Researcher: This site on the Glc operon protein GlcG mixes greasy valines and a leucine with a loop of serine, glycine and alanine. How does a nanobody satisfy both nonpolar side chains and exposed polar backbone?

The target sequence: MDYTRTVHDLTLIAAQTLIDYGLQLATERNVKISIAIADRAGALLAFLRMDDAPMVTIDVAIGKAHSAALLNAPSKQFEDFINTGITSMVTTPNILPLQGGVPVIHKDHVVGAVGISGASGYVDNEIATILADYVK

The starting nanobody: EVQLQESGGGLVQAGGSLRLSCAASGRTFSSYWMGWFRQAPGKEREFVAEIDKSGDNTYYADSVKGRFTISRDNAKNTVYLQMNSLKPEDTAVYYCAAILEGYGAPAYWGQGTQVTVSS

This is the structural model for those sequences.
């Protein structure tokens, strides 16, 4: 019986790569965003706030990344639950039910998550999805 | 609070054009990003277009890029969606929305206007 197990977590180098690519994607779309990269437990690994991104995007991007890691699913899933009438889902602890958080999956393991805030939810989620798919 | 009212929907032949308007009343219109969304029967509501507070930056779903143009007039508290080269696939109820900056979520919705594109 083993009392421990090995898990795979996103490295800082991978997180920085995702931040650099996220900055490129935001520039191409002419949006001002915050980018949060979390590990598999939802703890922050790396963060960037573009100049002129609203201050509220700091905690929102971090919350989206945290939520996606905890859910092992896009944060959009909870936004959709609530928008289709399952409003009790707002009481779920430590979940920010706003789209724009996407788990990073590498070789069938959830290794971290991306959170994007500063554009519409649609654009945030598009960028988060592209970033999360970059590390497959 | 913001109250939103869409107008300009209707029946149009494929290849035709329509211009939707969304009039806002209530609190500061110029403080919101504005967007258009649509919902076809049996489908989930989907993003169409959005425009930032100043009107300087616009964003479009891939399915409408090059055909639709969003604009706003902050003096008239109105946002517009010019829809050109319409296709039967564009048939839907179109909703105007006011979007909270930073959160990205629509805070206020209009009642919707039907757009029907006949082949």
């Amino acid at each position: 019986m083993d009392y421990t197990r090995t898990v795979h977590d996103l490295t800082l180098i991978a997180a920085q790569t995702l931040i650099d690519y996220g900055l490129q994607l935001a520039t191409e779309r002419n949006v001002k965003i915050s980018i949060a990269i979390a590990d598999r437990a939802g703890a922050l690994l790396a963060f960037l706030r573009m100049d002129d991104a609203p201050m509220v995007t700091i905690d929102v991007a971090i919350g989206k990344a945290h939520s996606a890691a905890l859910l092992n699913a896009p944060s959009k899933q909870f936004e959709d639950f609530i928008n289709t009438g399952i409003t009790s889902m707002v009481t779920t602890p430590n979940i920010l039910p706003l789209q724009g958080g996407v788990p990073v999956i590498h070789k069938d393991h959830v290794v971290g998550a991306v959170g994007i805030s500063g554009a519409s939810g649609y654009v945030d989620n598009e960028i988060a999805t592209i970033l999360a798919d970059y590390v497959k | 609070e913001v109250q939103l009212q869409e107008s300009g929907g209707g029946l149009v032949q494929a290849g035709g054009s329509l211009r939707l308007s969304c009039a806002a009343s209530g609190r500061t219109f110029s403080s919101y990003w504005m967007g258009w969304f649509r919902q076809a029967p049996g489908k989930e509501r989907e993003f169409v277009a959005e425009i930032d507070k100043s009107g300087d930056n616009t964003y479009y779903a891939d399915s409408v890029k090059g055909r639709f143009t969003i604009s706003r007039d902050n003096a008239k508290n109105t946002v517009y969606l010019q829809m050109n080269s319409l296709k039967p696939e564009d048939t839907a109820v179109y909703y105007c929305a006011a979007i909270l900056e930073g959160y990205g979520a629509p805070a206020y919705w209009g009642q919707g206007t039907q757009v029907t594109v006949s082949s």

Modeller: Every structure and outcome here is a computed prediction, with no assay behind it. Numbering runs sequentially along each chain, not by an antibody scheme. Each round edits the incumbent, the best design so far.

Researcher: Does G104Y, in the binder's CDR3, do anything to binding?

Modeller: Yes, it is predicted to weaken it. G104 makes a backbone-to-backbone hydrogen bond with target G121, while the tyrosine variant has no reliable pose. Such a close approach probably leaves little room for a ring.

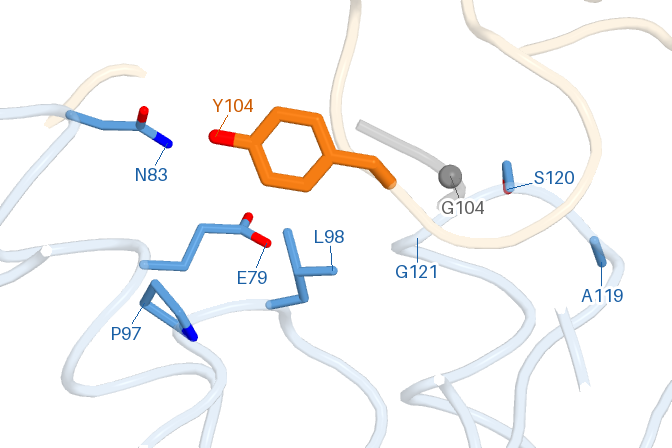
G104Y near target A119, S120 and G121, with the old side chain gray, the new one orange and target residues blue. Throughout, dashed lines are the polar contacts of just the one model drawn; the description keeps to bonds found in a majority of the models.

Researcher: Imagine the incumbent with only G102A, also in CDR3. How does affinity compare?

Modeller: Predicted affinity is lower. The backbone of G102 hydrogen-bonds to target strand residue S117, and with alanine the placement becomes uncertain. Even a methyl may crowd the site or restrict the loop.

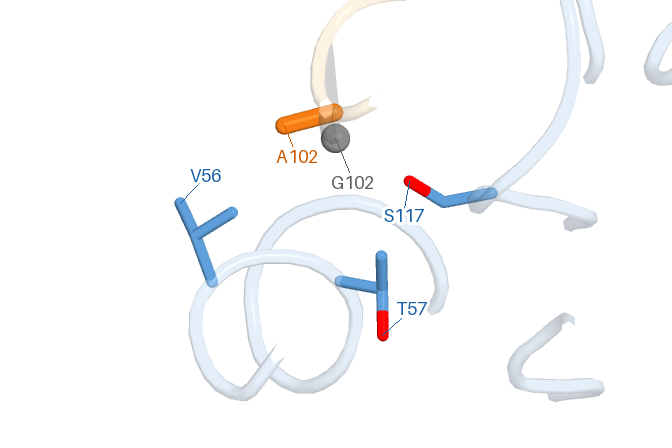
G102A near target V56, T57 and S117.

Researcher: Does E50H, in CDR2, retain, exceed or fall short of the incumbent's binding?

Modeller: It exceeds it in the prediction and becomes the incumbent. Glutamate hydrogen-bonds to target S120 and its backbone. Histidine gives up the backbone bond, keeps the other and adds packing on target V123. Binder Y59 also gains contacts with target R29 and E126, so the shorter side chain may let CDR2 settle better.

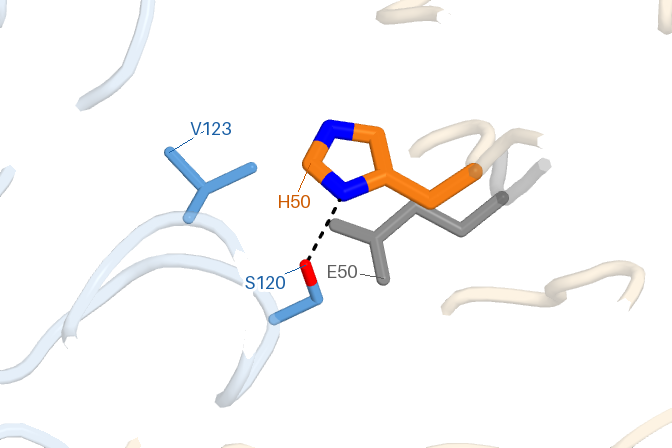
E50H near target S120 and V123.

Researcher: Does W33Y, in CDR1, change binding?

Modeller: Yes, modelled binding weakens. Tryptophan rests on target A119, whereas tyrosine finds no lasting contact, and binder H50 stops packing on target S120. The larger ring seems necessary to reach this loop.

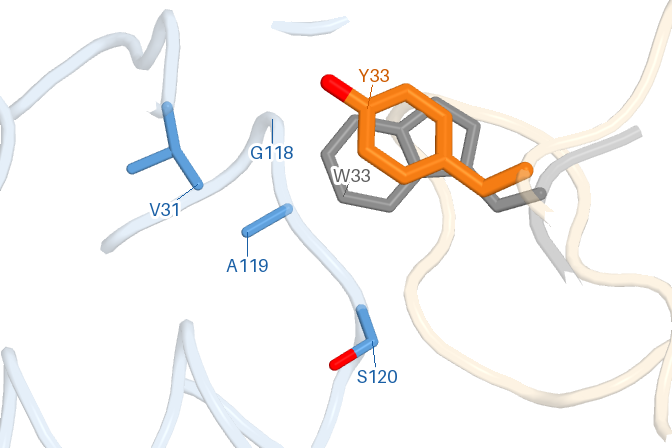
W33Y near target V31, A119 and S120.

Researcher: Picture H50T+Y59F, both in CDR2. What happens to affinity?

Modeller: It is predicted to be much higher, and both edits carry forward. Threonine packs on target S120 without histidine's hydrogen bond or V123 contact. Phenylalanine loses the hydroxyl's bond to target E126 but lies against R29, V31 and V123, a surface that plausibly suits a nonpolar ring. Binder W33 also gains target S120. Neither edit can be credited alone.

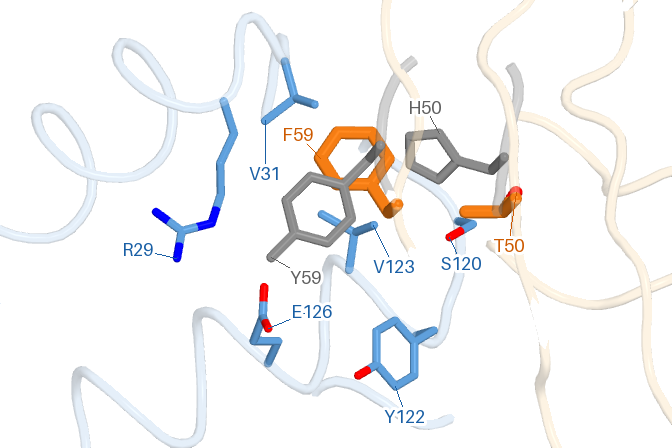
H50T+Y59F near target R29, V31, S120, V123 and E126.

Researcher: Does G102K match, beat or trail this incumbent?

Modeller: It trails far behind in predicted binding. No dependable pose replaces the one with glycine bonded to target S117. Lysine is probably too bulky beside target V56 and T57.

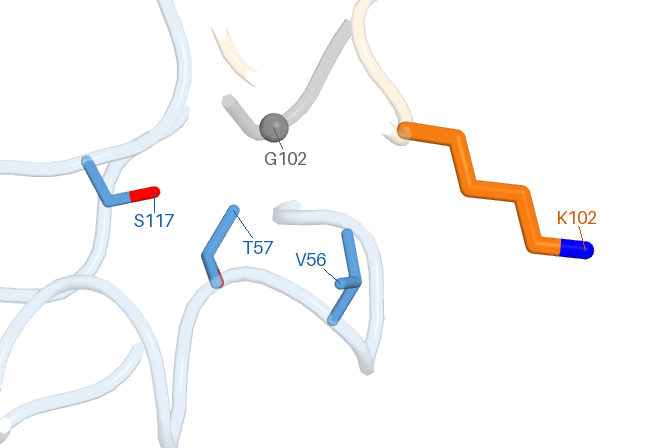
G102K laid onto the earlier design's pose, near target V56, T57 and S117.

Researcher: Does T50L+F59W affect binding?

Modeller: Yes, it is expected to weaken it greatly. The incumbent's threonine meets target S120 and its phenylalanine covers the target's R29, V31 and V123, but the variant cannot be placed reliably. Both side chains grow, so crowding is plausible, though either could be responsible.

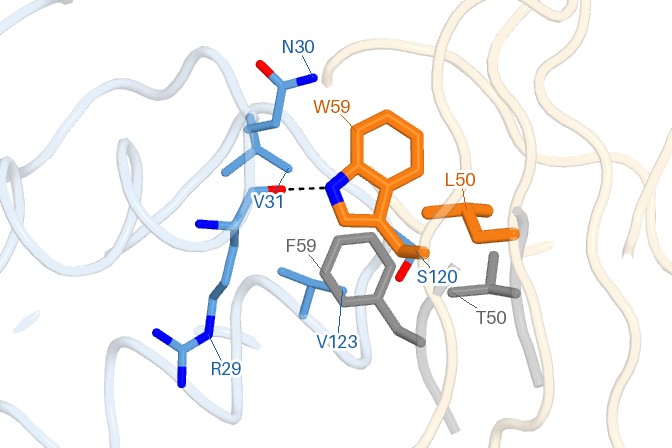
T50L+F59W near target R29, V31, S120 and V123.

Researcher: Suppose the only difference is G102Q. Where does affinity land?

Modeller: Far lower, by prediction. Glycine's bond to target S117 again gives way to an uncertain pose. Glutamine is uncharged, which suggests the trouble here is size or backbone shape.

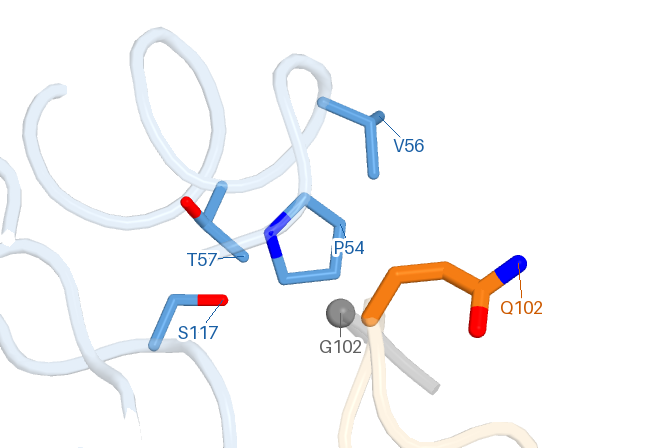
G102Q near target P54, V56, T57 and S117.

Researcher: Does F59L hold, improve or lose ground?

Modeller: It loses a great deal of predicted binding. Leucine keeps target V123 and picks up Y122, but lets go of R29 and V31. Binder N57 shifts from target N30 toward those residues, apparently without compensating. A flat ring probably spans this patch better than a branched chain.

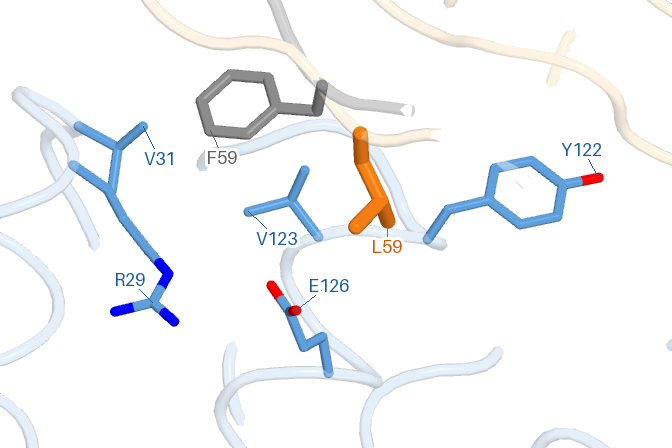
F59L near target R29, V31, Y122 and V123.

Researcher: Does G102N+Y103N, in CDR3, make a difference?

Modeller: Yes, computed binding is much weaker. In the incumbent, G102 bonds to target S117 and Y103 covers target V56, V60 and L98; the variant has no trustworthy pose. Asparagine seems a poor partner for that greasy patch, but losing the glycine could suffice.

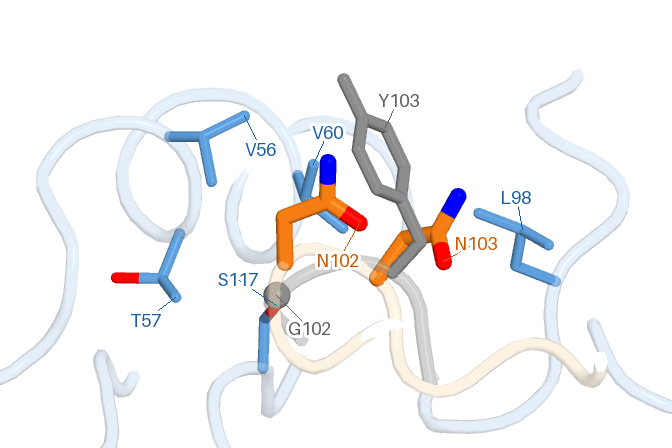
G102N+Y103N near target V56, V60, L98 and S117.

Researcher: Imagine Y103R alone. How does affinity compare?

Modeller: It is predicted to be roughly unchanged, and the incumbent stays. Arginine keeps tyrosine's contact with target L98, perhaps through its hydrocarbon stem, but loses V56 and V60. The contacts don't explain why that costs so little.

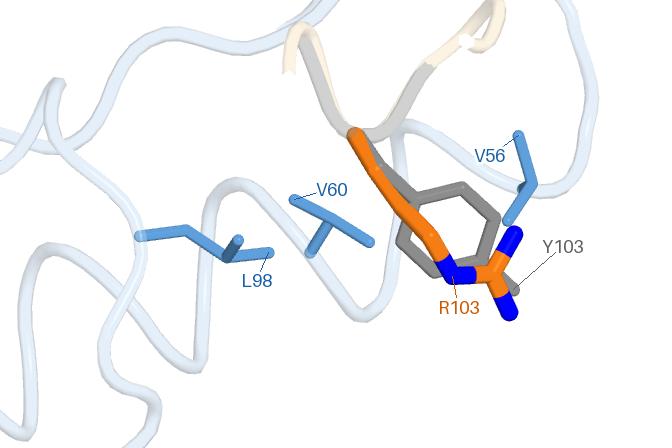
Y103R near target V56, V60 and L98.

Researcher: Does G102A+Y103F retain, exceed or fall short?

Modeller: It falls far short in the prediction. Yet alanine keeps the backbone bond to target S117 and adds V56, while phenylalanine covers the same target residues as tyrosine. The contacts offer no explanation. Alanine's earlier result makes it a suspect, but the lost hydroxyl may matter too.

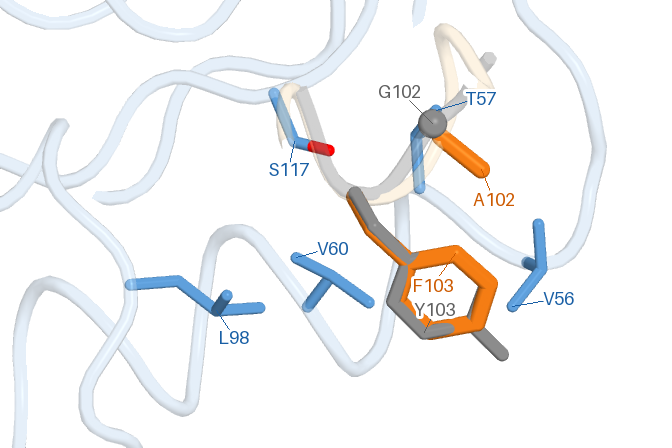
G102A+Y103F near target V56, V60, L98 and S117.

Researcher: Does N57R+G104Q, spanning CDR2 and CDR3, alter binding?

Modeller: Yes, predicted binding drops sharply. N57 leans on target N30 and G104 bonds to target G121, but the variant's placement is unreliable. Crowding at 104 would fit the tyrosine result, although arginine's share is unknown.

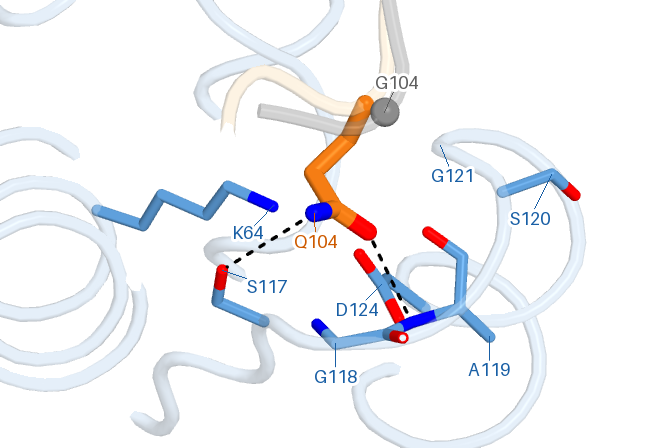
N57R+G104Q near target K64, S120, G121 and D124.

Researcher: Take a version differing only by W33D. What of its affinity?

Modeller: It is expected to be far lower. Tryptophan now covers target V31, A119 and S120, and aspartate yields no convincing pose. A small, charged group presumably cannot replace that broad nonpolar face.

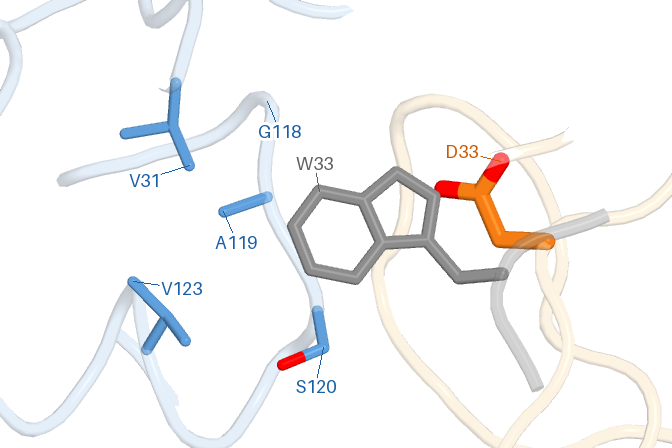
W33D near target V31, A119 and S120.

Researcher: Does A105D, in CDR3, equal, surpass or lag the incumbent?

Modeller: It lags in modelled binding. Alanine only grazes target L98. Aspartate packs against it but brings a negative charge close to target E79, and repulsion likely outweighs the added contact.

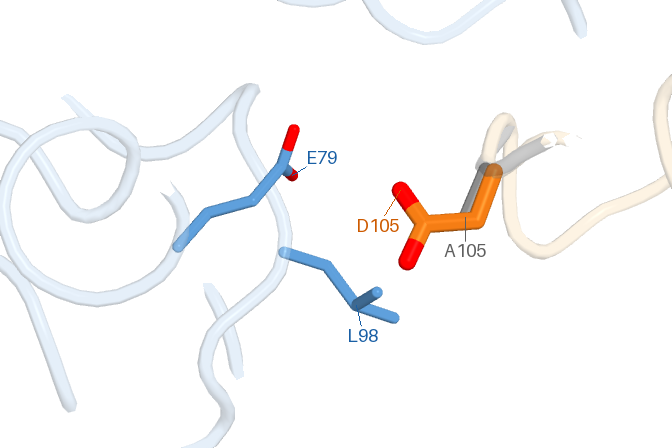
A105D near target E79 and L98.

Researcher: Does T50D do anything to binding?

Modeller: Yes, it is predicted to strengthen it, and becomes the incumbent. Threonine's packing on target S120 turns into a hydrogen bond, and the backbone of binder framework residue Y60 gains one to target Y122. Since the starting glutamate is also acidic, aspartate's advantage may be its shorter reach.

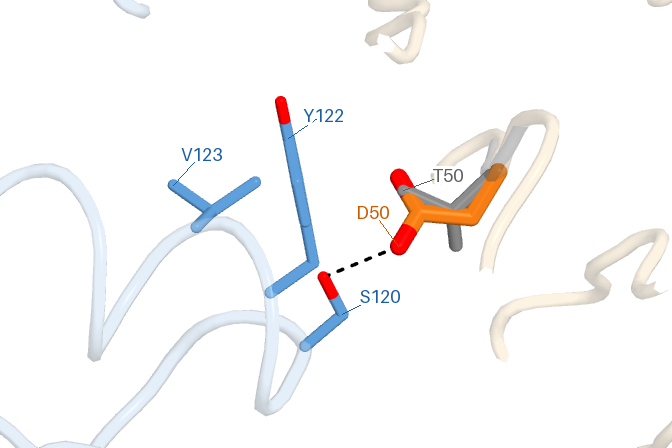
T50D near target S120, Y122 and V123.

Researcher: Which design is best overall?

Modeller: This one, E50D+Y59F relative to the start, with far better predicted binding and a confidently modelled interface.

Its sequence: EVQLQESGGGLVQAGGSLRLSCAASGRTFSSYWMGWFRQAPGKEREFVADIDKSGDNTFYADSVKGRFTISRDNAKNTVYLQMNSLKPEDTAVYYCAAILEGYGAPAYWGQGTQVTVSS

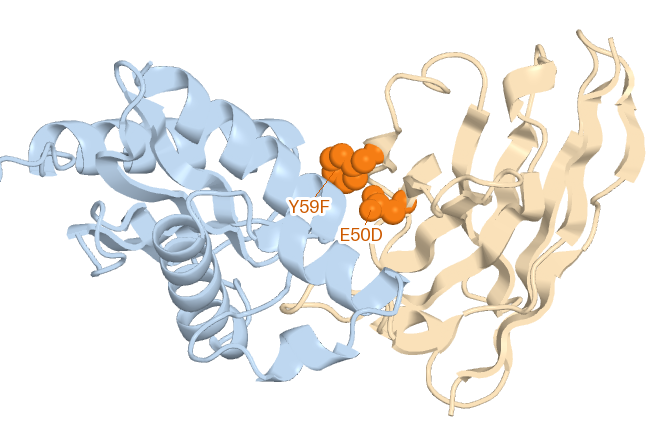
The final complex, target pale blue and binder pale orange, with side chains that differ from the start as orange spheres.

Researcher: So what does this target want from a binder?

Modeller: The predictions favor glycine at binder positions 102 and 104, whose backbones bond to target S117 and G121. They favor tryptophan at 33, over target V31, A119 and S120, and a short hydrogen-bonding side chain at 50, best of all aspartate, facing target S120. Phenylalanine at 59 suits target R29 and V123, though its gain over tyrosine is never isolated. Position 103, against target L98, accepts tyrosine or arginine. Binder F47 on target Y122 and E101 on target P54 add support, but go untested.

The predictions argue against replacing either glycine, shrinking the ring at 33, putting leucine at 59, enlarging 50 and 59 together, or placing an acid at 105 beside target E79.